Researcher: A loop methionine stands out among the helices and strands of this site on our target, a GLPGLI family protein from Bacteroidota.

The target sequence is: MKNVCVALLILASTIIGNSQSLQRDNLLGIHVMDIQLNPGITLEDFSAFFVSKVIPEYEKYWIGLKGHLVKSVRGEYKDKLAVMWVFATEPTRDYYFNPDGTMNEREVIALKKVEKIEDELKTKFGSYSVEYKDDWVVK

The starting nanobody, numbered sequentially rather than by an antibody scheme, is: QVQLVESGGGLVQAGDSLRLSCAASGRTDSIYYMGWFRQAPGKERERVASIILSINSTDYADSVKGRFTISRDNAKRTLYLQMNTLKPEDTAVYYCAAQDYRATLYWGQGTQVTVSS

This is the structural model for those sequences.
């Protein structure tokens, strides 16, 4: 019994470590995308690059940020893509913004770091814009 | 080094629409953020709508979602705010703002919007 409990805890730790489980107080932001594909490019091509290259670059430069590309399968935004950005906490996101909602220097520096990958996305796959929806805190 | 000039304010009736414009000039190549703010008498200035230019990301205050639309024309370096279904509580001085890569904040002079019942 003791060895079985230790094995289960180890497996649970490994599973949690490989999945990006939502935790209490995480801040979720949904950014609905409007995408204009380059000639001959599929949404699948765009999505694959966004997931494999663009999201990891953002995660590298914003402390405590994780990203997920999601697709609406029903409702007002059916078939649209969005990026779900998950900050560790609301203060972690607010580390990048002034109280009045303007960017601080940290946000501007981070945005500069992703310009190259954003330019590559646009040149090879397509342009996009995002509409910021609601922020959500995990309870 | 950045100059912002608002236009398009005025007196309108509740339910009307207005379009605000903000012409940017000077060293605009390093601008990463633009937005519309408003200040009613006796209240603090509040963000109305904003756009992060490098990623084309828009955000709105809850009180204006679905009624106001921020947009820009890169060729003319102009920021717009389309204000539909105006309410008396939208009465304020509206300011255009921009931030450069060092987060330096530039403000326009403001344009008055007055919404009567």
């Amino acid at each position: 019994m003791k060895n079985v409990c230790v094995a289960l805890l180890i497996l649970a730790s490994t599973i949690i470590g490989n999945s990006q489980s939502l935790q209490r107080d995480n801040l979720l932001g949904i950014h609905v995308m409007d995408i204009q594909l380059n000639p001959g490019i599929t949404l699948e091509d765009f999505s694959a690059f966004f997931v494999s290259k663009v999201i990891p670059e953002y995660e590298k430069y914003w402390i405590g940020l994780k990203g997920h590309l999601v697709k609406s399968v029903r409702g007002e935004y059916k078939d649209k893509l969005a990026v779900m950005w998950v900050f560790a906490t609301e203060p972690t996101r607010d580390y990048y913004f002034n109280p009045d909602g303007t960017m601080n220097e940290r946000e501007v520096i981070a945005l500069k770091k992703v310009e190259k990958i954003e330019d590559e996305l646009k040149t090879k796959f397509g342009s996009y814009s995002v509409e910021y929806k609601d922020d959500w805190v995990v309870k | 080094q950045v100059q912002l000039v608002e236009s398009g304010g005025g007196l309108v009736q509740a339910g009307d629409s207005l379009r605000l414009s903000c012409a940017a000039s000077g060293r605009t190549d390093s601008i990463y953020y633009m937005g519309w703010f408003r200040q009613a008498p006796g209240k603090e200035r509040e963000r109305v709508a904003s756009i992060i230019l490098s990623i084309n990301s828009t955000d709105y205050a809850d009180s204006v979602k679905g009624r106001f639309t921020i947009s820009r024309d890169n060729a003319k370096r102009t920021l717009y705010l389309q204000m539909n279904t105006l309410k008396p509580e939208d009465t304020a001085v509206y300011y255009c703002a921009a931030q450069d890569y060092r987060a330096t904040l530039y403000w326009g002079q403001g344009t008055q919007v007055t919404v009567s019942s």

Modeller: Every structure and outcome here is computed, and none is confirmed by experiment. Each variant is made from, and compared with, the best design so far, which I call the template.

Researcher: Would I52Y/Y101L, in the binder's CDR2 and CDR3, be likely to compromise its hold? The starting design has no reliable placement on the target, so the old contacts are unknown.

Modeller: Yes, the predicted hold loosens, and the template stays. The variant's placement is also uncertain, so contacts offer no explanation, and neither edit can be singled out.

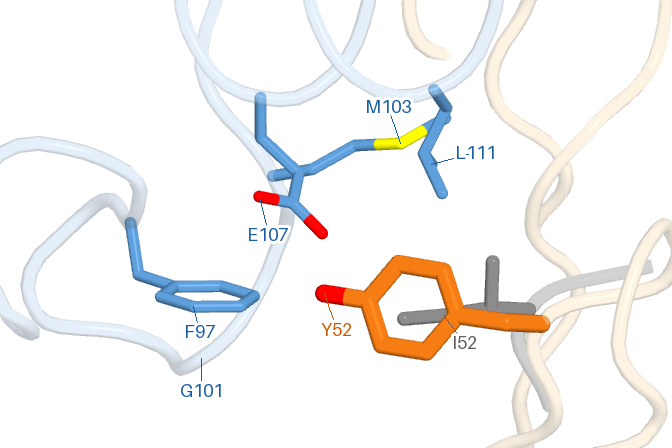
I52Y is shown with target F97, G101, M103, E107 and L111, with the old side chain gray, the new one orange and target residues blue. Here and below, any dashes link polar atoms that lie close in one sampled model; the text counts only contacts that most of the models share.

Researcher: Is it true that Y33G, at a CDR1 tyrosine whose partners are equally unclear, would leave binding unaffected?

Modeller: No, predicted binding drops, so the tyrosine stays. There is still no dependable pose to interpret, though losing the ring may cost useful surface or loop rigidity.

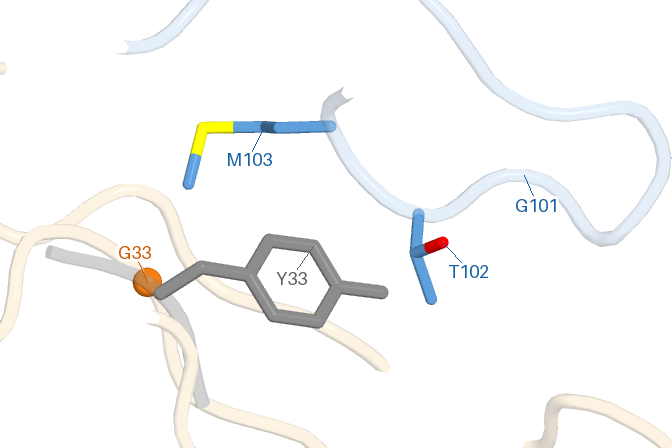
Y33G is shown with target G101, T102 and M103.

Researcher: Q99M replaces a CDR3 glutamine, also without known contacts. Is this variant a weaker or stronger partner?

Modeller: Weaker, the prediction suggests, and it is set aside. Methionine lacks glutamine's hydrogen-bonding amide, but with the pose unresolved I cannot tie that to a contact.

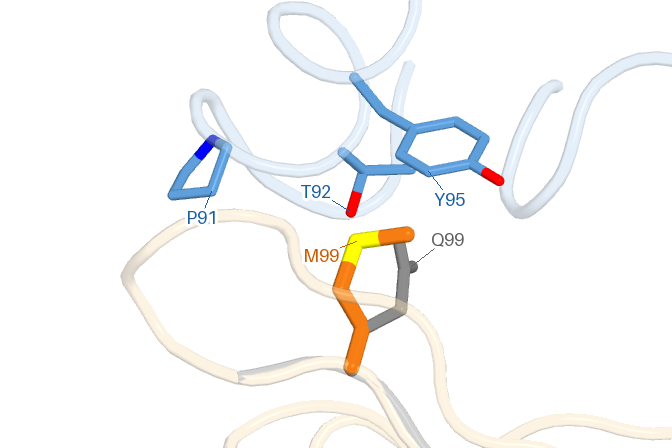
Q99M is shown with target P91, T92 and Y95, with the old binder laid onto the new pose.

Researcher: The binder's I31, in CDR1, has no assignable partner either. Would I31L compromise the hold?

Modeller: Unlikely; the modelled hold tightens, and this becomes the template. The leucine makes no consistent contact with the target, so contacts don't explain the gain. Moving the side chain's branch point may influence the loop's shape.

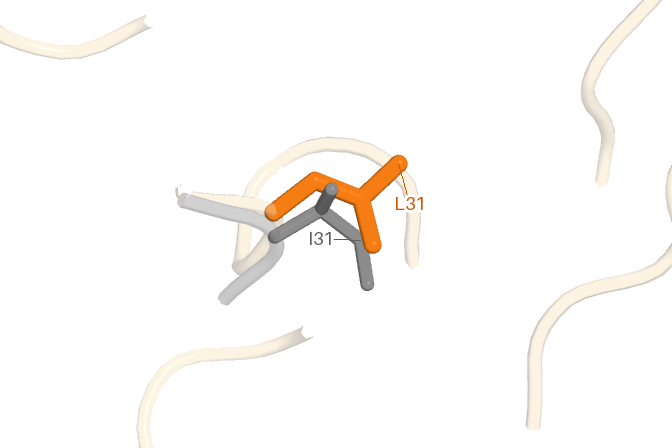
I31L is shown with no target residue close enough to draw.

Researcher: In this template, CDR2's S54 only grazes target L111. Would S54L leave binding unaffected?

Modeller: No, predicted binding rises sharply, and the edit is carried forward. The leucine rests against target L111, E115 and E118, while the binder's I55 gains contact with target E118 and Y128. Leucine probably fills space along the helix that serine leaves empty. Even glutamates can suit it, because their charged tips sit on nonpolar stems.

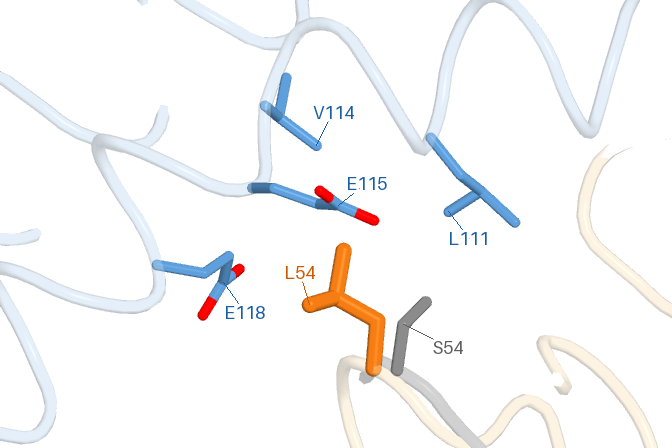
S54L is shown with target L111, V114, E115 and E118.

Researcher: CDR2's T58 forms backbone-to-backbone hydrogen bonds with V130 and Y132 on a target strand, and its side chain also bonds to the V130 backbone. Would T58D compromise the hold?

Modeller: Yes, it is predicted to, so the template keeps threonine. Aspartate loses those bonds and only brushes both residues. Its negative charge may be unwelcome beside a strand that carries target E131.

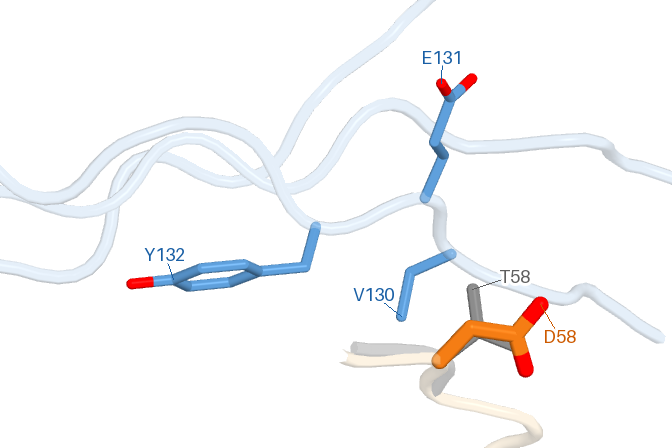
T58D is shown with target V130, E131 and Y132.

Researcher: Is it true that T58A, trimming that same strand-bonded threonine, would leave binding unaffected?

Modeller: Yes, essentially unaffected in the prediction, and the template stands. Alanine also loses the hydrogen bonds, and the binder's I52 parts from target F97. Lost bonds alone therefore seem not to explain the aspartate result, which makes charge the likelier cause.

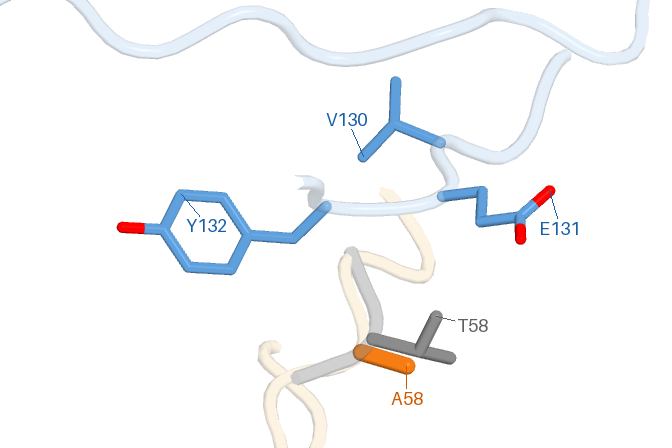
T58A is shown with target V130, E131 and Y132.

Researcher: And with T58I at that strand contact, is the binder a weaker or stronger partner?

Modeller: Apparently neither, as modelled, so threonine remains. Isoleucine keeps the backbone pairing without the side-chain bond. Elsewhere, binder K65 gains a hydrogen bond to the backbone of target K133, and binder Y32 stops packing against target E115. The threonine hydroxyl looks dispensable.

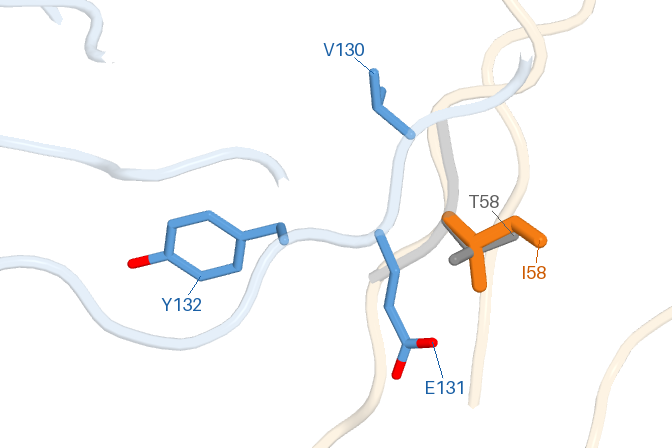
T58I is shown with target V130, E131 and Y132.

Researcher: CDR1's Y32 lies against target V108, L111, K112 and E115, and hydrogen-bonds to E115. Would Y32R compromise the hold?

Modeller: Unlikely; the predicted hold stays about the same, and the template is unchanged. Arginine forms a salt bridge with target E115 but sits near the positive target K112, while binder I52 picks up target M103. The attraction may roughly offset the repulsion and the lost ring packing.

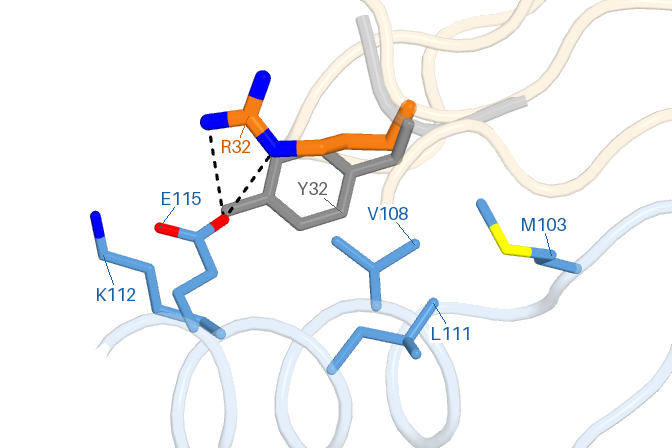
Y32R is shown with target M103, V108, L111, K112 and E115.

Researcher: The binder's L54 spans target L111, E115 and E118. Would L54I, a swap between isomers, leave binding unaffected?

Modeller: No, computed binding drops, so leucine stays. Isoleucine retains only target E115 of those three, and binder I55 loses target Y128. Branching closer to the backbone probably fits this helix less well, so shape seems to matter as well as hydrophobicity.

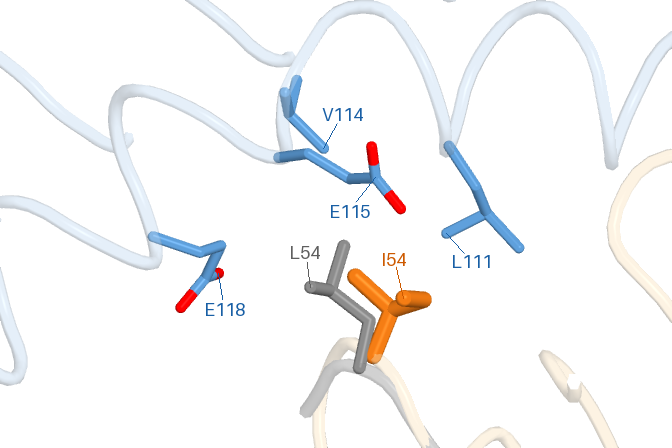
L54I is shown with target L111, V114, E115 and E118.

Researcher: Y32I replaces the tyrosine that lies along the helix and bonds to target E115. Is that a weaker or stronger partner?

Modeller: Much weaker, by the prediction, and it is not kept. Isoleucine settles against target M103 and V108, binder I52 loses target F97, and binder L54 loses target L111. Binder Y101 now meets target K112 and hydrogen-bonds to E115, without making up the loss. Since arginine is tolerated, I infer that position 32 needs length and a polar tip that reaches E115.

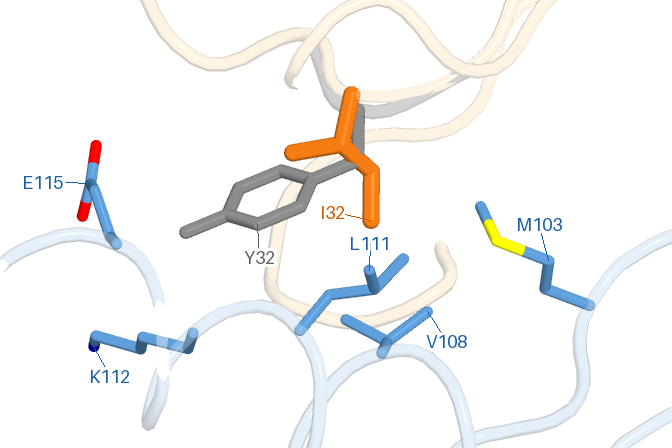
Y32I is shown with target M103, V108, L111, K112 and E115.

Researcher: CDR2's S57 lightly touches target H31 and V130, and CDR3's Y101 skims target V108. Would S57G/Y101D compromise the hold?

Modeller: Unlikely; the hold is expected to tighten, and both edits enter the template. Their contacts remain faint, with the glycine near target V130 and Y132 and the aspartate near target V108 and K112. Binder I55 trades target E118 for V130. Glycine may ease the loop against the strand, or aspartate may complement the lysine's charge, but neither edit is tested alone.

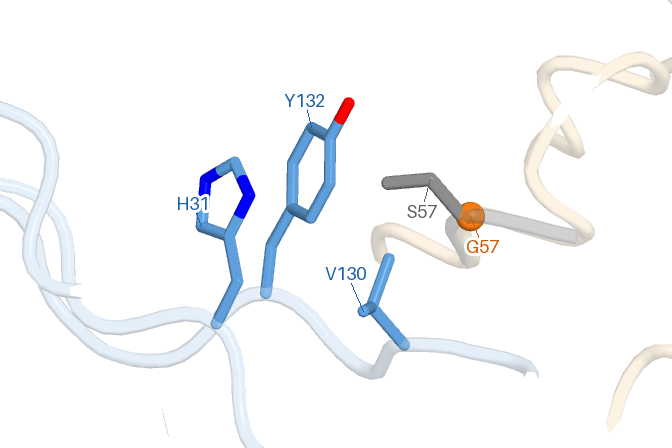
S57G is shown with target H31, V130 and Y132.

Researcher: CDR2's N56 leans on target S129 and pairs its backbone with that of target V130. Is it true that N56D would leave binding unaffected?

Modeller: Yes, predicted binding is essentially unchanged, and the template keeps asparagine. Both contacts survive, and binder D101 moves against target K112. The hydrogen bond uses only backbone atoms, which probably helps this position accept a similarly shaped side chain.

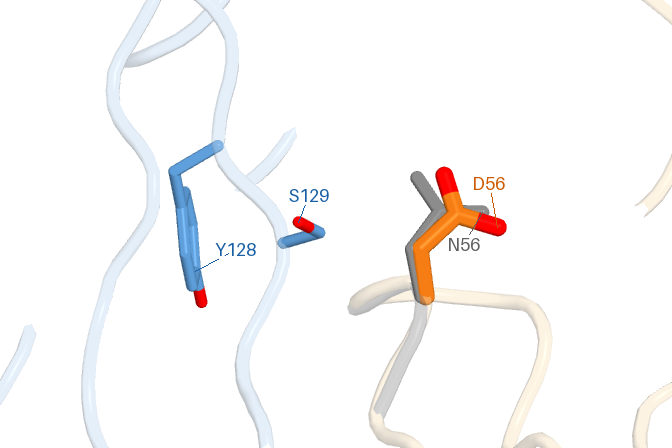
N56D is shown with target Y128 and S129.

Researcher: The binder's Y32 now contacts target L111, K112 and E115, still with its hydrogen bond. Is the Y32N variant a weaker or stronger partner?

Modeller: Weaker, it appears from the prediction, so tyrosine stays. Asparagine makes only glancing contact with target M103 and V108, and binder I52 shifts from target F97 to M103. Polarity alone seems insufficient when the side chain falls short of E115.

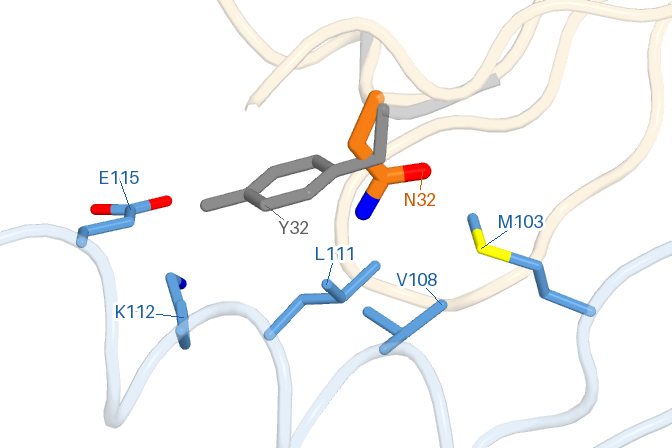
Y32N is shown with target M103, V108, L111, K112 and E115.

Researcher: Binder Y33 covers target T102 and M103, while binder T58 bonds to target V130 and Y132. Would Y33E/T58I compromise the hold?

Modeller: Yes, the predicted loss is large, and neither edit is kept. The glutamate retains only target M103, while the isoleucine preserves the backbone pairing. Binder I52 exchanges target F97 and L111 for Y132, and binder L54 loses target L111. Binder D62 nears the like-charged target D134, and binder D101 meets target K112. T58I alone is neutral on an earlier template, so suspicion falls on replacing the ring with a charge, though a joint effect remains possible.

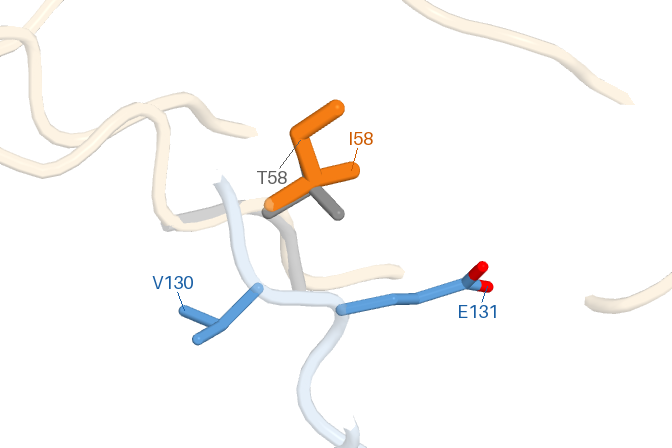
T58I is shown with target V130 and E131.

Researcher: Which design comes out best overall?

Modeller: The one carrying I31L/S54L/S57G/Y101D. It has a confidently modelled interface and is predicted to bind far better than the start.

Its sequence is: QVQLVESGGGLVQAGDSLRLSCAASGRTDSLYYMGWFRQAPGKERERVASIILLINGTDYADSVKGRFTISRDNAKRTLYLQMNTLKPEDTAVYYCAAQDDRATLYWGQGTQVTVSS

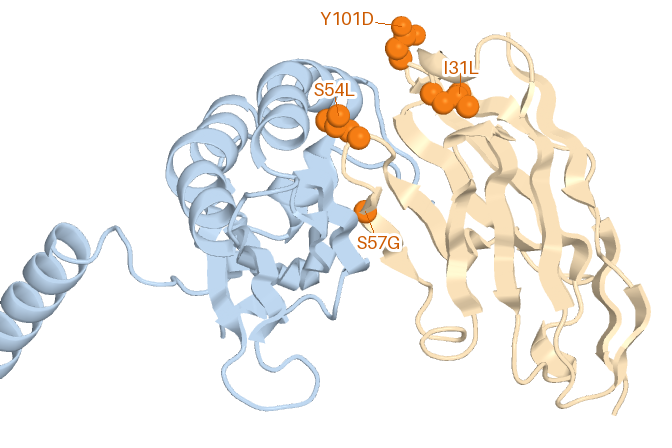
The whole final complex is shown with the target pale blue, the binder pale orange and the side chains that differ from the start as orange spheres.

Researcher: What does this target want from a binder?

Modeller: Along the target helix from L111 to E118, the predictions favor leucine at binder position 54 and a long side chain at 32, tyrosine or arginine, that can bond to target E115. Binder I52 adds a hydrophobic link between target F97 and L111.

At the target strand, they favor a CDR2 that pairs its backbone through positions 56 and 58, with binder I55 against target Y128 and V130. Position 56 accepts asparagine or aspartate, and 58 accepts uncharged threonine, alanine or isoleucine. Nearby, binder D59 meets target Y132 and binder K65 forms a salt bridge with target D134, though no variant tests either.

The target stretch from G101 to E105 is covered by binder Y33 and Q99, helped by F37, R47, A103 and L105. The predictions favor keeping that tyrosine and glutamine, although their single edits come without a reliable pose. They also favor binder L31 and the G57/D101 pair, despite little direct contact. They disfavor serine or isoleucine at 54, shorter side chains at 32, aspartate at 58, and the combinations I52Y/Y101L and Y33E/T58I.